Side-chain changes in a nanobody designed against a cold-shock domain protein

The starting design was a 116-residue nanobody modelled against the strands and adjoining loops of a cold-shock domain (CSD) protein from Gammaproteobacteria. All structures and outcomes described here are computed predictions, plausible but untested by experiment.

Target sequence: MLEGTVKWFNNPKGYGFIQAQEATENQDVLIHYSVIEMEGFKTLKAGQSVQFEIGQGPKGLIATKVIPGNSGEQSGDKQGDTPASREESLPA

Starting nanobody sequence: QLQLVESGGGLVQAGGSMRLSCAASGSFSIEDVGWHRQAPGKQRELVAAIAEDETYYDDSVKGRFTISRDNTKNTVYLQMNSLKVEDTAVYYCARIDVEDRLGLYWGQGTQVTVSS

The two are predicted to dock like this:
């Protein structure tokens, strides 16, 4: 798997771009939400770390699998320092 | 069949301004567009994008570049102000097509050279 950082993700349309840590065909990688492996509403945040696979699509490279790095994991044993509010409808 | 044509590049002095245009061929709508640039010896990178009314700017161009879309002219613009030598690159527009997950439709690119 490759590693990268999310540059931008558009939630209404479900796509964005990843800047790969290693050069990948000399360009940022297009990602569609359908390949994001996470529970619930599939989304990413700018600056988020990800692991991903690329493949050859008809119009160039695409992400074929994306695993979010630190996608807002809850800290059950750390009560006082976590944000009090939680996202209820959409992660974003 | 879809063709994107960039125009507006050239040579400009540092601190100057330039506007790039990206037009879709004939019967195709321009839709969502990203502007990418590739400096010599560097990876092609997304610097600005427009999706419906949402815009994105890379931190290196925020406050200096403005992306806009004119659906009546089927054209997306990139206004570049306060240009720096570091902005020297070939600039490509790409239509972002997520419905078929086919990747990006690229234009041929237009050279922007910023001299000190």
């Amino acid at each position: 798997m490759l590693e990268g950082t999310v540059k931008w993700f558009n939630n209404p349309k479900g796509y964005g771009f990843i800047q790969a840590q290693e050069a990948t065909e000399n360009q940022d990688v297009l990602i569609h939400y359908s390949v994001i492996e996470m529970e619930g509403f599939k989304t990413l945040k700018a600056g988020q770390s990800v692991q991903f696979e690329i493949g050859q699509g008809p119009k160039g490279l695409i992400a074929t699998k994306v695993i979010p790095g630190n996608s807002g994991e809850q800290s059950g044993d750390k009560q006082g320092d976590t944000p009090a509010s939680r996202e209820e409808s959409l992660p974003a | 069949q879809l063709q994107l044509v960039e125009s507006g590049g050239g040579l400009v002095q540092a601190g100057g301004s330039m506007r790039l245009s990206c037009a879709a061929s004939g019967s195709f709508s321009i839709e969502d567009v990203g502007w990418h640039r590739q400096a010599p010896g560097k990876q092609r990178e997304l610097v600005a994008a427009i999706a419906e009314d949402e815009t994105y700017y890379d931190d290196s161009v925020k406050g200096r570049f403005t992306i806009s879309r004119d659906n009546t002219k089927n054209t997306v613009y990139l206004q570049m102000n306060s240009l720096k030598v570091e902005d020297t690159a070939v600039y490509y527009c790409a239509r972002i097509d997520v419905e078929d997950r086919l990747g990006l439709y690229w234009g041929q690119g237009t050279q922007v050279t910023v001299s000190s």

Residues are numbered sequentially along each chain, not by an antibody scheme. In the binder's CDR1, Asp32 formed a salt bridge with target Lys13 and a hydrogen bond with target Tyr15. In CDR2, Ala49, Ala51, Glu54 and Tyr56 gathered around target Trp8, while Glu52 and Asp58 paired with target Lys13 and Lys7, respectively. Framework residues His36 and Leu46 lay against target Phe17, and Gln43 and Arg44 met the target loop from Asn26 to Asp28. CDR3 reached target Tyr15, Phe17, Leu30, His32 and Lys59. Each trial was made from and compared with the best design so far, called the baseline.

Trial 1. D32T with Y105E was predicted to render the binder less potent at binding the target than the starting design. Binder Asp32 had engaged target Lys13 and Tyr15, and Tyr105 in CDR3 had rested on target Lys59. The variant could not be placed reliably, so its contacts were unknown. Losing either the charge or the aromatic ring might have been responsible, and neither change was kept.

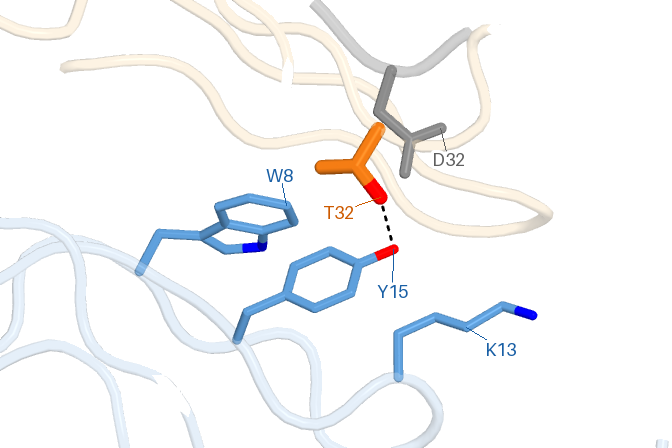
D32T near target Trp8, Lys13 and Tyr15, with the old side chain gray, the new one orange and target residues blue. Here and below, any dashes link polar atoms that lie close in one sampled model; the text follows the consensus of the predictions, so the two can differ.

Trial 2. The variant carrying D58E and V98W was computed to be affinity-enhancing. In CDR2, Glu58 preserved the salt bridge to target Lys7. In CDR3, Val98 had touched target Tyr15 and His32, whereas Trp98 lay against Lys13 and Tyr15. Its broader surface may have helped, although binder Asp32 lost its hydrogen bond to target Tyr15 and binder Ile96 left target Phe17. The two effects could not be separated, and both changes entered the baseline.

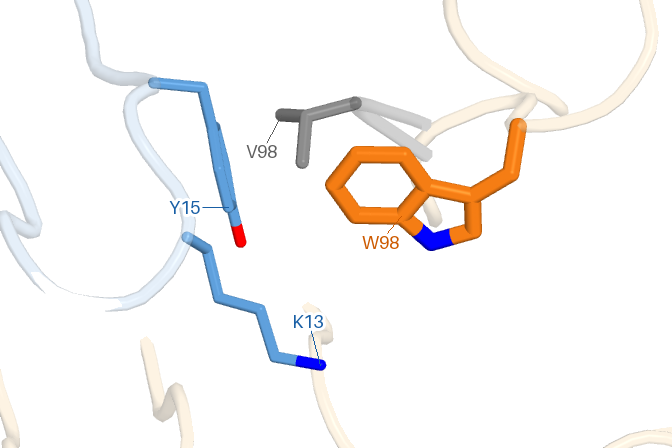
V98W beside target Lys13 and Tyr15, with the old binder laid onto the new pose.

Trial 3. Calculations indicated that R101S favored complex formation. Arg101 in CDR3 had made no consistent contact, but Ser101 formed a backbone hydrogen bond with target Lys59. Binder Asp32 also recovered its bond to target Tyr15, while binder Ala51 lost contact with target Asn10. A small, uncharged residue probably approached the lysine more easily than a long, positive one. The change was carried forward.

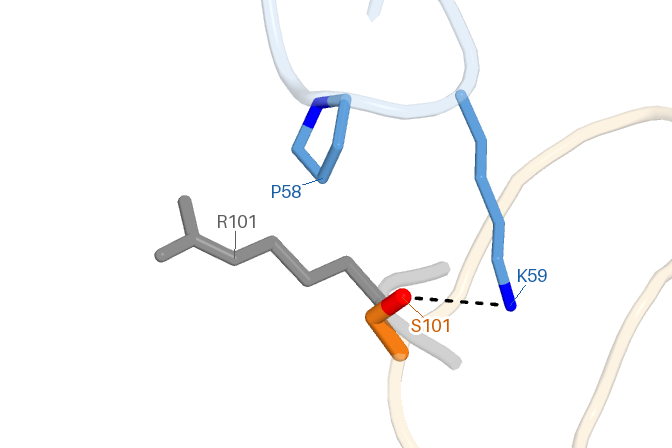
R101S beside target Pro58 and Lys59.

Trial 4. D32Y and L102I, when placed in the baseline, shifted predicted binding very unfavorably. Binder Tyr32 lay against target Trp8 and Tyr15 but lacked the aspartate's salt bridge and hydrogen bond, and binder Glu31 paired with target Lys13 instead. In CDR3, Ile102 kept the leucine's contacts with target Leu30 and His32 and added Ile62. This made position 32 the likelier cause, though it was not isolated. Both changes were discarded.

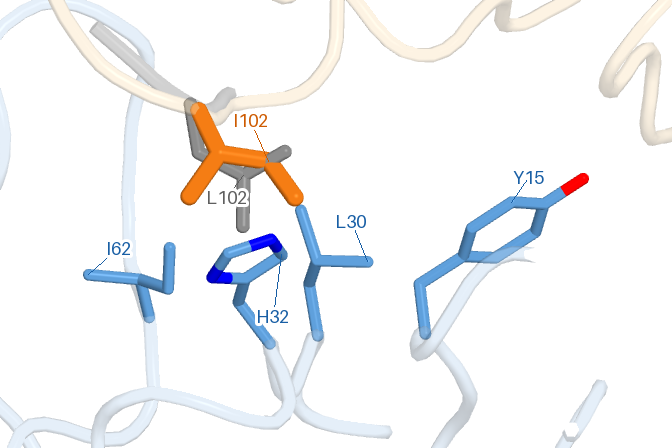
L102I among target Tyr15, Leu30, His32 and Ile62.

Trial 5. D32N with E54D was, in the model, a probable large impairment. Binder Asp54 retained the glutamate's hydrogen bonds to target Trp8 and Asn10. Binder Asn32 touched target Lys13 and Tyr15 without the former polar bonds, and binder Glu31 again paired with the lysine. Binder Ala51 and Leu102 also lost contact with target Trp8 and Leu30, respectively. Since asparagine is nearly the shape of aspartate, the missing charge was a plausible cause. The baseline stood.

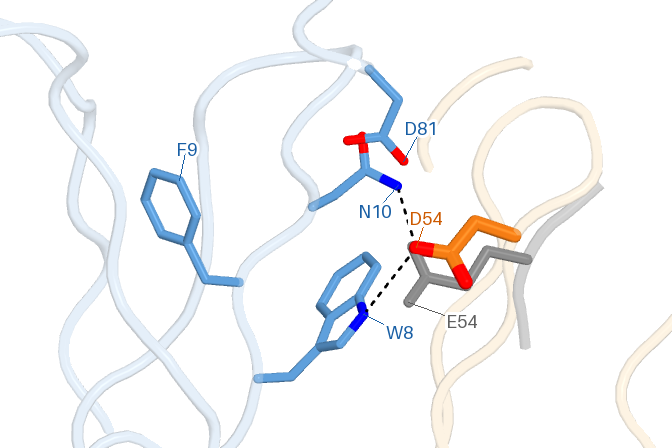
E54D near target Trp8, Phe9 and Asn10.

Trial 6. E58D with L102V was predicted to make the binder more potent than the baseline. The restored binder Asp58 kept the salt bridge to target Lys7 and also packed against it. Binder Val102 touched target His32 and Ile62, where leucine had touched Leu30 and His32. Binder Glu99 gained a backbone hydrogen bond to target Lys59, while binder Glu52 lost its salt bridge to target Lys13. Either shorter side chain may have improved the fit, and both were retained.

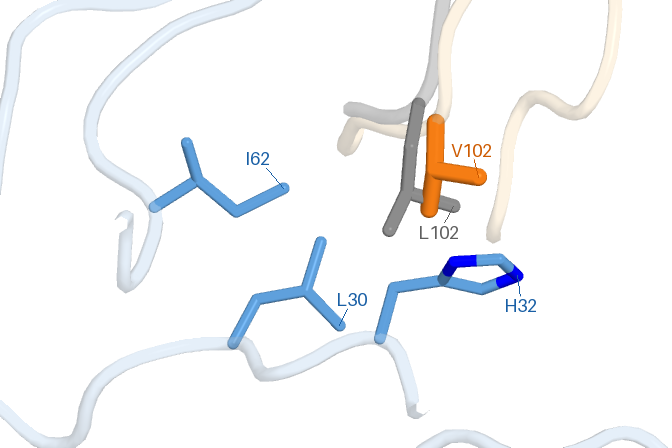
L102V beside target Leu30, His32 and Ile62.

Trial 7. The variant combining D58K and S101V was computed to be strongly affinity-reducing. Binder Asp58 had paired with target Lys7, and binder Ser101 had bonded to target Lys59. No dependable structure of the new complex emerged. Repulsion between two lysines was a reasonable suspicion, but the branched valine might also have disturbed CDR3. Neither change was adopted.

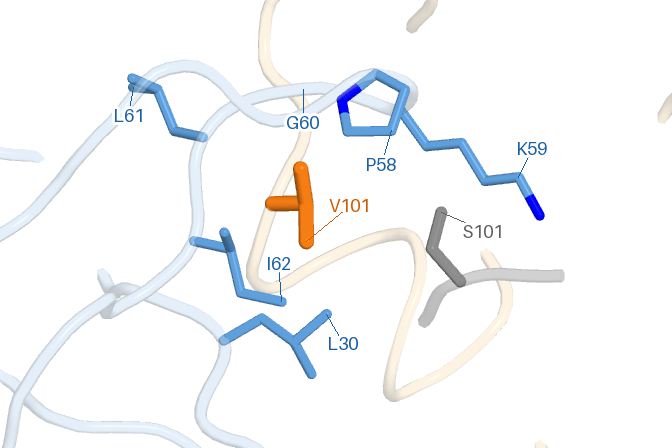
S101V near target Pro58, Lys59 and Ile62, with the variant laid onto the earlier design's pose.

Trial 8. According to the calculations, Y56W with L104V greatly disfavored complex formation. Tyr56 in CDR2 had covered target Lys7 and Trp8, and Leu104 in CDR3 had met target Phe17 and Leu30. The variant's position on the target was uncertain. A larger ring could have crowded the first patch, or a shorter chain could have left a gap at the second. The baseline was unchanged.

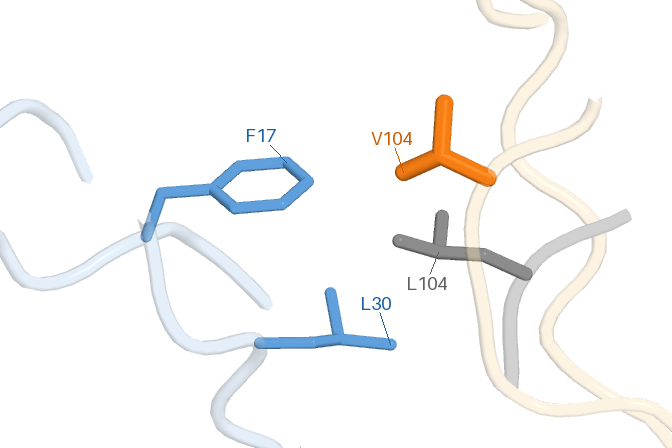
L104V beside target Phe17 and Leu30.

Trial 9. V102N, introduced alone into the baseline, shifted modelled binding sharply for the worse. Binder Val102 had sat against target His32 and Ile62, whereas Asn102 touched Pro58 instead. Binder Asp97 and Glu99 each lost a contact with target Lys59, and binder Asp32 no longer packed against target Lys13. New contacts from binder Glu52 and Tyr105 evidently did not compensate. The patch around target Ile62 appeared to prefer a nonpolar partner, and valine stayed.

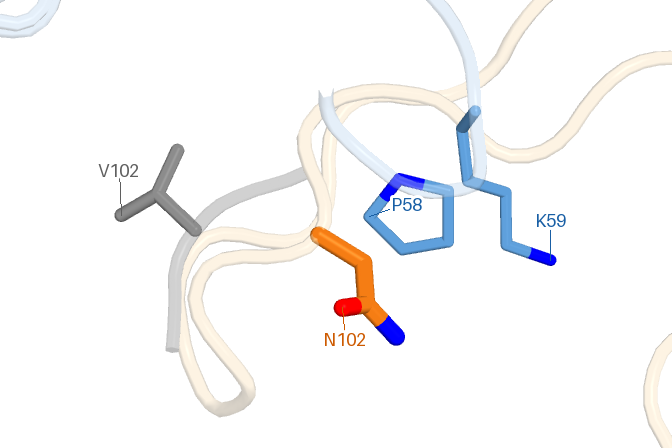
V102N near target Pro58 and Lys59, with the old binder superimposed on the new pose.

Trial 10. D97S with S101G was a probable wash for predicted binding. In CDR3, Ser97 replaced the aspartate's salt bridge to target Lys59 with a hydrogen bond. Gly101 lost the serine's backbone bond and only grazed target Pro58 and Lys59. This loop seemed tolerant of different small partners, although opposing effects could have cancelled. The baseline kept Asp97 and Ser101.

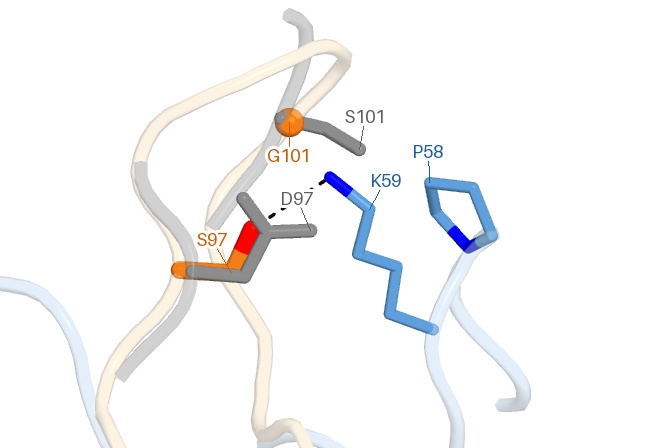
D97S and S101G beside target Pro58 and Lys59.

Trial 11. W98L was predicted to render the binder more potent at binding the target. Binder Trp98 had contacted target Lys13 and Tyr15, and Leu98 kept only Lys13. Binder Ser101 gained packing against target Pro58, while binder Asp32 lost its packing against target Tyr15. The contacts did not fully explain the gain, but a smaller nonpolar residue may have let CDR3 settle better. Leu98 joined the baseline.

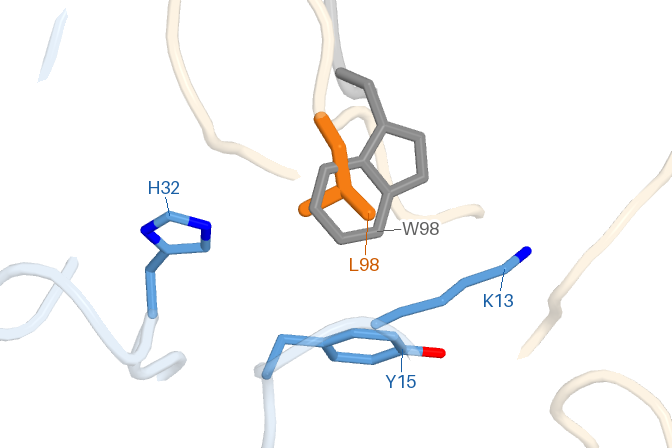
W98L near target Lys13, Tyr15 and His32.

Trial 12. The variant with A49V and E54D was modelled as affinity-reducing. Binder Val49 reached target Phe17 as well as Trp8, while binder Asp54 kept the hydrogen bond to target Trp8 but lost that to Asn10. Some packing was gained elsewhere, yet framework Arg44 and Leu46 lost backbone hydrogen bonds to target Asp28 and Lys7, respectively. Added bulk at position 49 or shorter reach at 54 may have disturbed the alignment of the two surfaces. The pair was dropped.

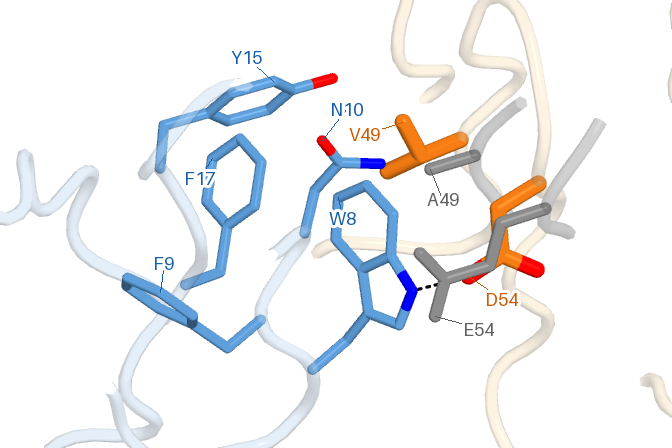
E54D and A49V with target Trp8, Asn10, Tyr15 and Phe17.

Trial 13. Calculations indicated that Y56R with D58L heavily disfavored complex formation. Binder Tyr56 had rested on target Lys7 and Trp8, and binder Asp58 had supplied that lysine's countercharge. The model gave no trustworthy arrangement for the variant. Adding a positive charge while removing a negative one would be expected to suit this site poorly. Neither change went forward.

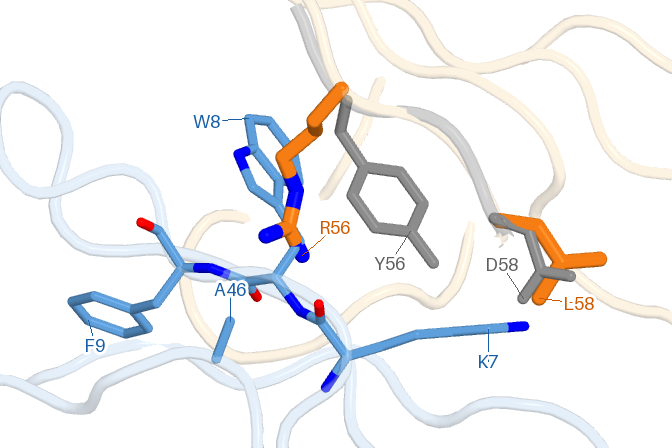
Y56R and D58L near target Lys7 and Trp8, with the variant laid onto the earlier design's pose.

Trial 14. A49Y and L98D, when placed in the baseline, produced a large unfavorable shift in predicted binding. Binder Tyr49 extended beyond the alanine's contact with target Trp8 to Phe17 and Tyr15, hydrogen-bonding to the latter. Binder Asp98 lost the leucine's contact with target Lys13 and found no stable partner, despite its complementary charge. Binder Gln43 left target Asn26, and binder Ser101 lost its bond to target Lys59. Crowding at 49 or lost nonpolar packing at 98 could have accounted for the result, and both changes were set aside.

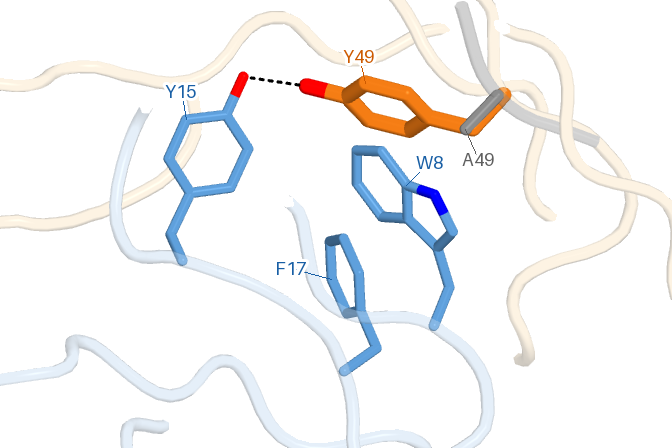
A49Y among target Trp8, Tyr15 and Phe17.

Trial 15. D32W with E52M was computed to be a probable severe impairment. Binder Asp32 and Glu52 had both touched target Lys13, the aspartate forming a salt bridge. Although the new contacts could not be established, replacing both acids with nonpolar residues presumably left the lysine in less favorable surroundings. The baseline remained in place.

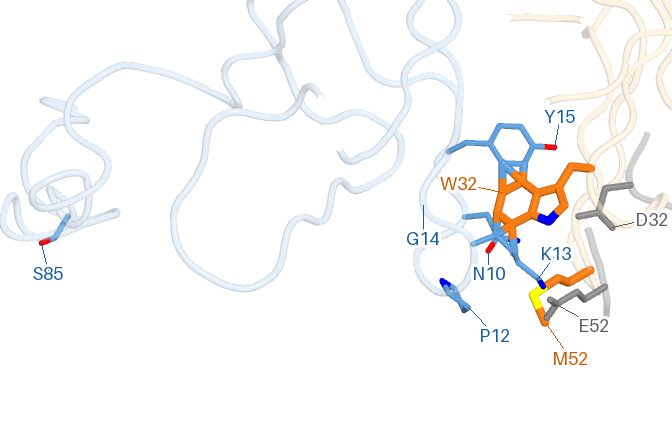
D32W and E52M near target Asn10, Pro12, Lys13 and Tyr15.

Trial 16. D32P was predicted to leave the binder far less potent than the baseline. Binder Pro32 touched target Lys13 and Tyr15 but could not form the aspartate's salt bridge. Gains elsewhere, including a bridge from binder Glu52 to the same lysine, did not offset the change. Proline may also have strained CDR1, but loss of charge was the feature shared by every replacement at this position. Asp32 was retained.

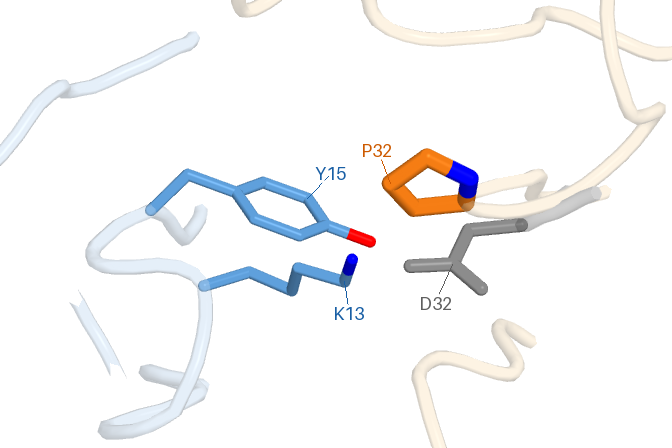
D32P beside target Lys13 and Tyr15.

Trial 17. The variant bearing A51Y and V102S was modelled as strongly affinity-reducing. Binder Ala51 had fitted against target Trp8 and Asn10, and binder Val102 against target His32 and Ile62. The variant had no well-defined placement. Tyrosine may have been too large for the first site, and serine, like asparagine before it, too polar for the second. Neither change was kept.

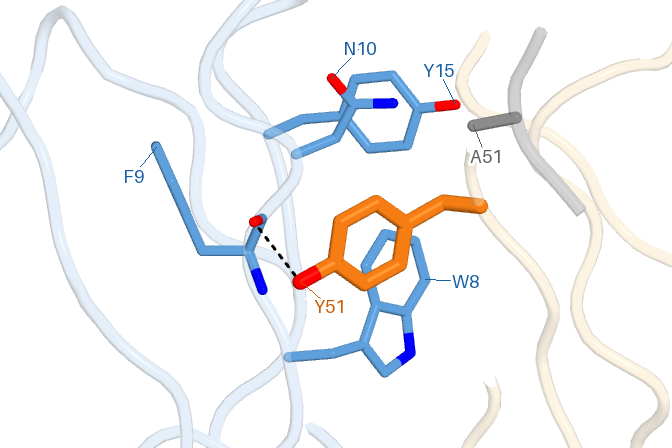
A51Y near target Trp8, Asn10 and Tyr15.

The best design overall was the baseline established in trial 11. It differed from the start by V98L, R101S and L102V, all in CDR3, since position 58 had returned to aspartate. Its predicted binding was far better than that of the starting design, and its interface was modelled with confidence.

Final nanobody sequence: QLQLVESGGGLVQAGGSMRLSCAASGSFSIEDVGWHRQAPGKQRELVAAIAEDETYYDDSVKGRFTISRDNTKNTVYLQMNSLKVEDTAVYYCARIDLEDSVGLYWGQGTQVTVSS

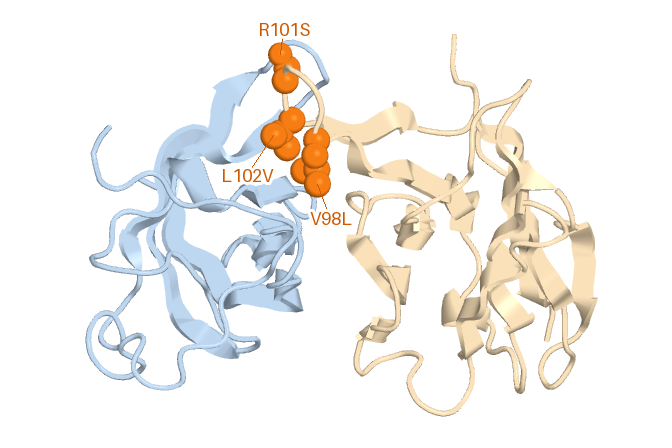
The whole final complex, with the target pale blue, the binder pale orange and side chains that differ from the start as orange spheres.

Against this target, the predictions favor a binder that offers acids to Lys7 and Lys13 and fits closely over the aromatic strand surface. Binder position 32 does best as aspartate, facing target Lys13, while position 58 can pair with target Lys7 as either aspartate or glutamate. Around target Trp8 and Asn10, the preferred binder residues are small alanines at 49 and 51, a hydrogen-bonding glutamate at 54 and tyrosine at 56, although these were varied only in paired changes. Binder His36, Leu46 and Leu104 cover target Phe17, and the framework backbone bonds to target Asp28.

In CDR3, the predictions favor moderately sized nonpolar residues, with Leu98 against target Lys13 and Val102 against target His32 and Ile62, together with a small residue such as Ser101 beside target Pro58 and Lys59. They argue against removing the acid at binder position 32 or 58, placing positive charges near the target's lysines, enlarging the alanines, or making position 98 or 102 polar. Extra contacts from a larger side chain were not, by themselves, a sign of better predicted binding.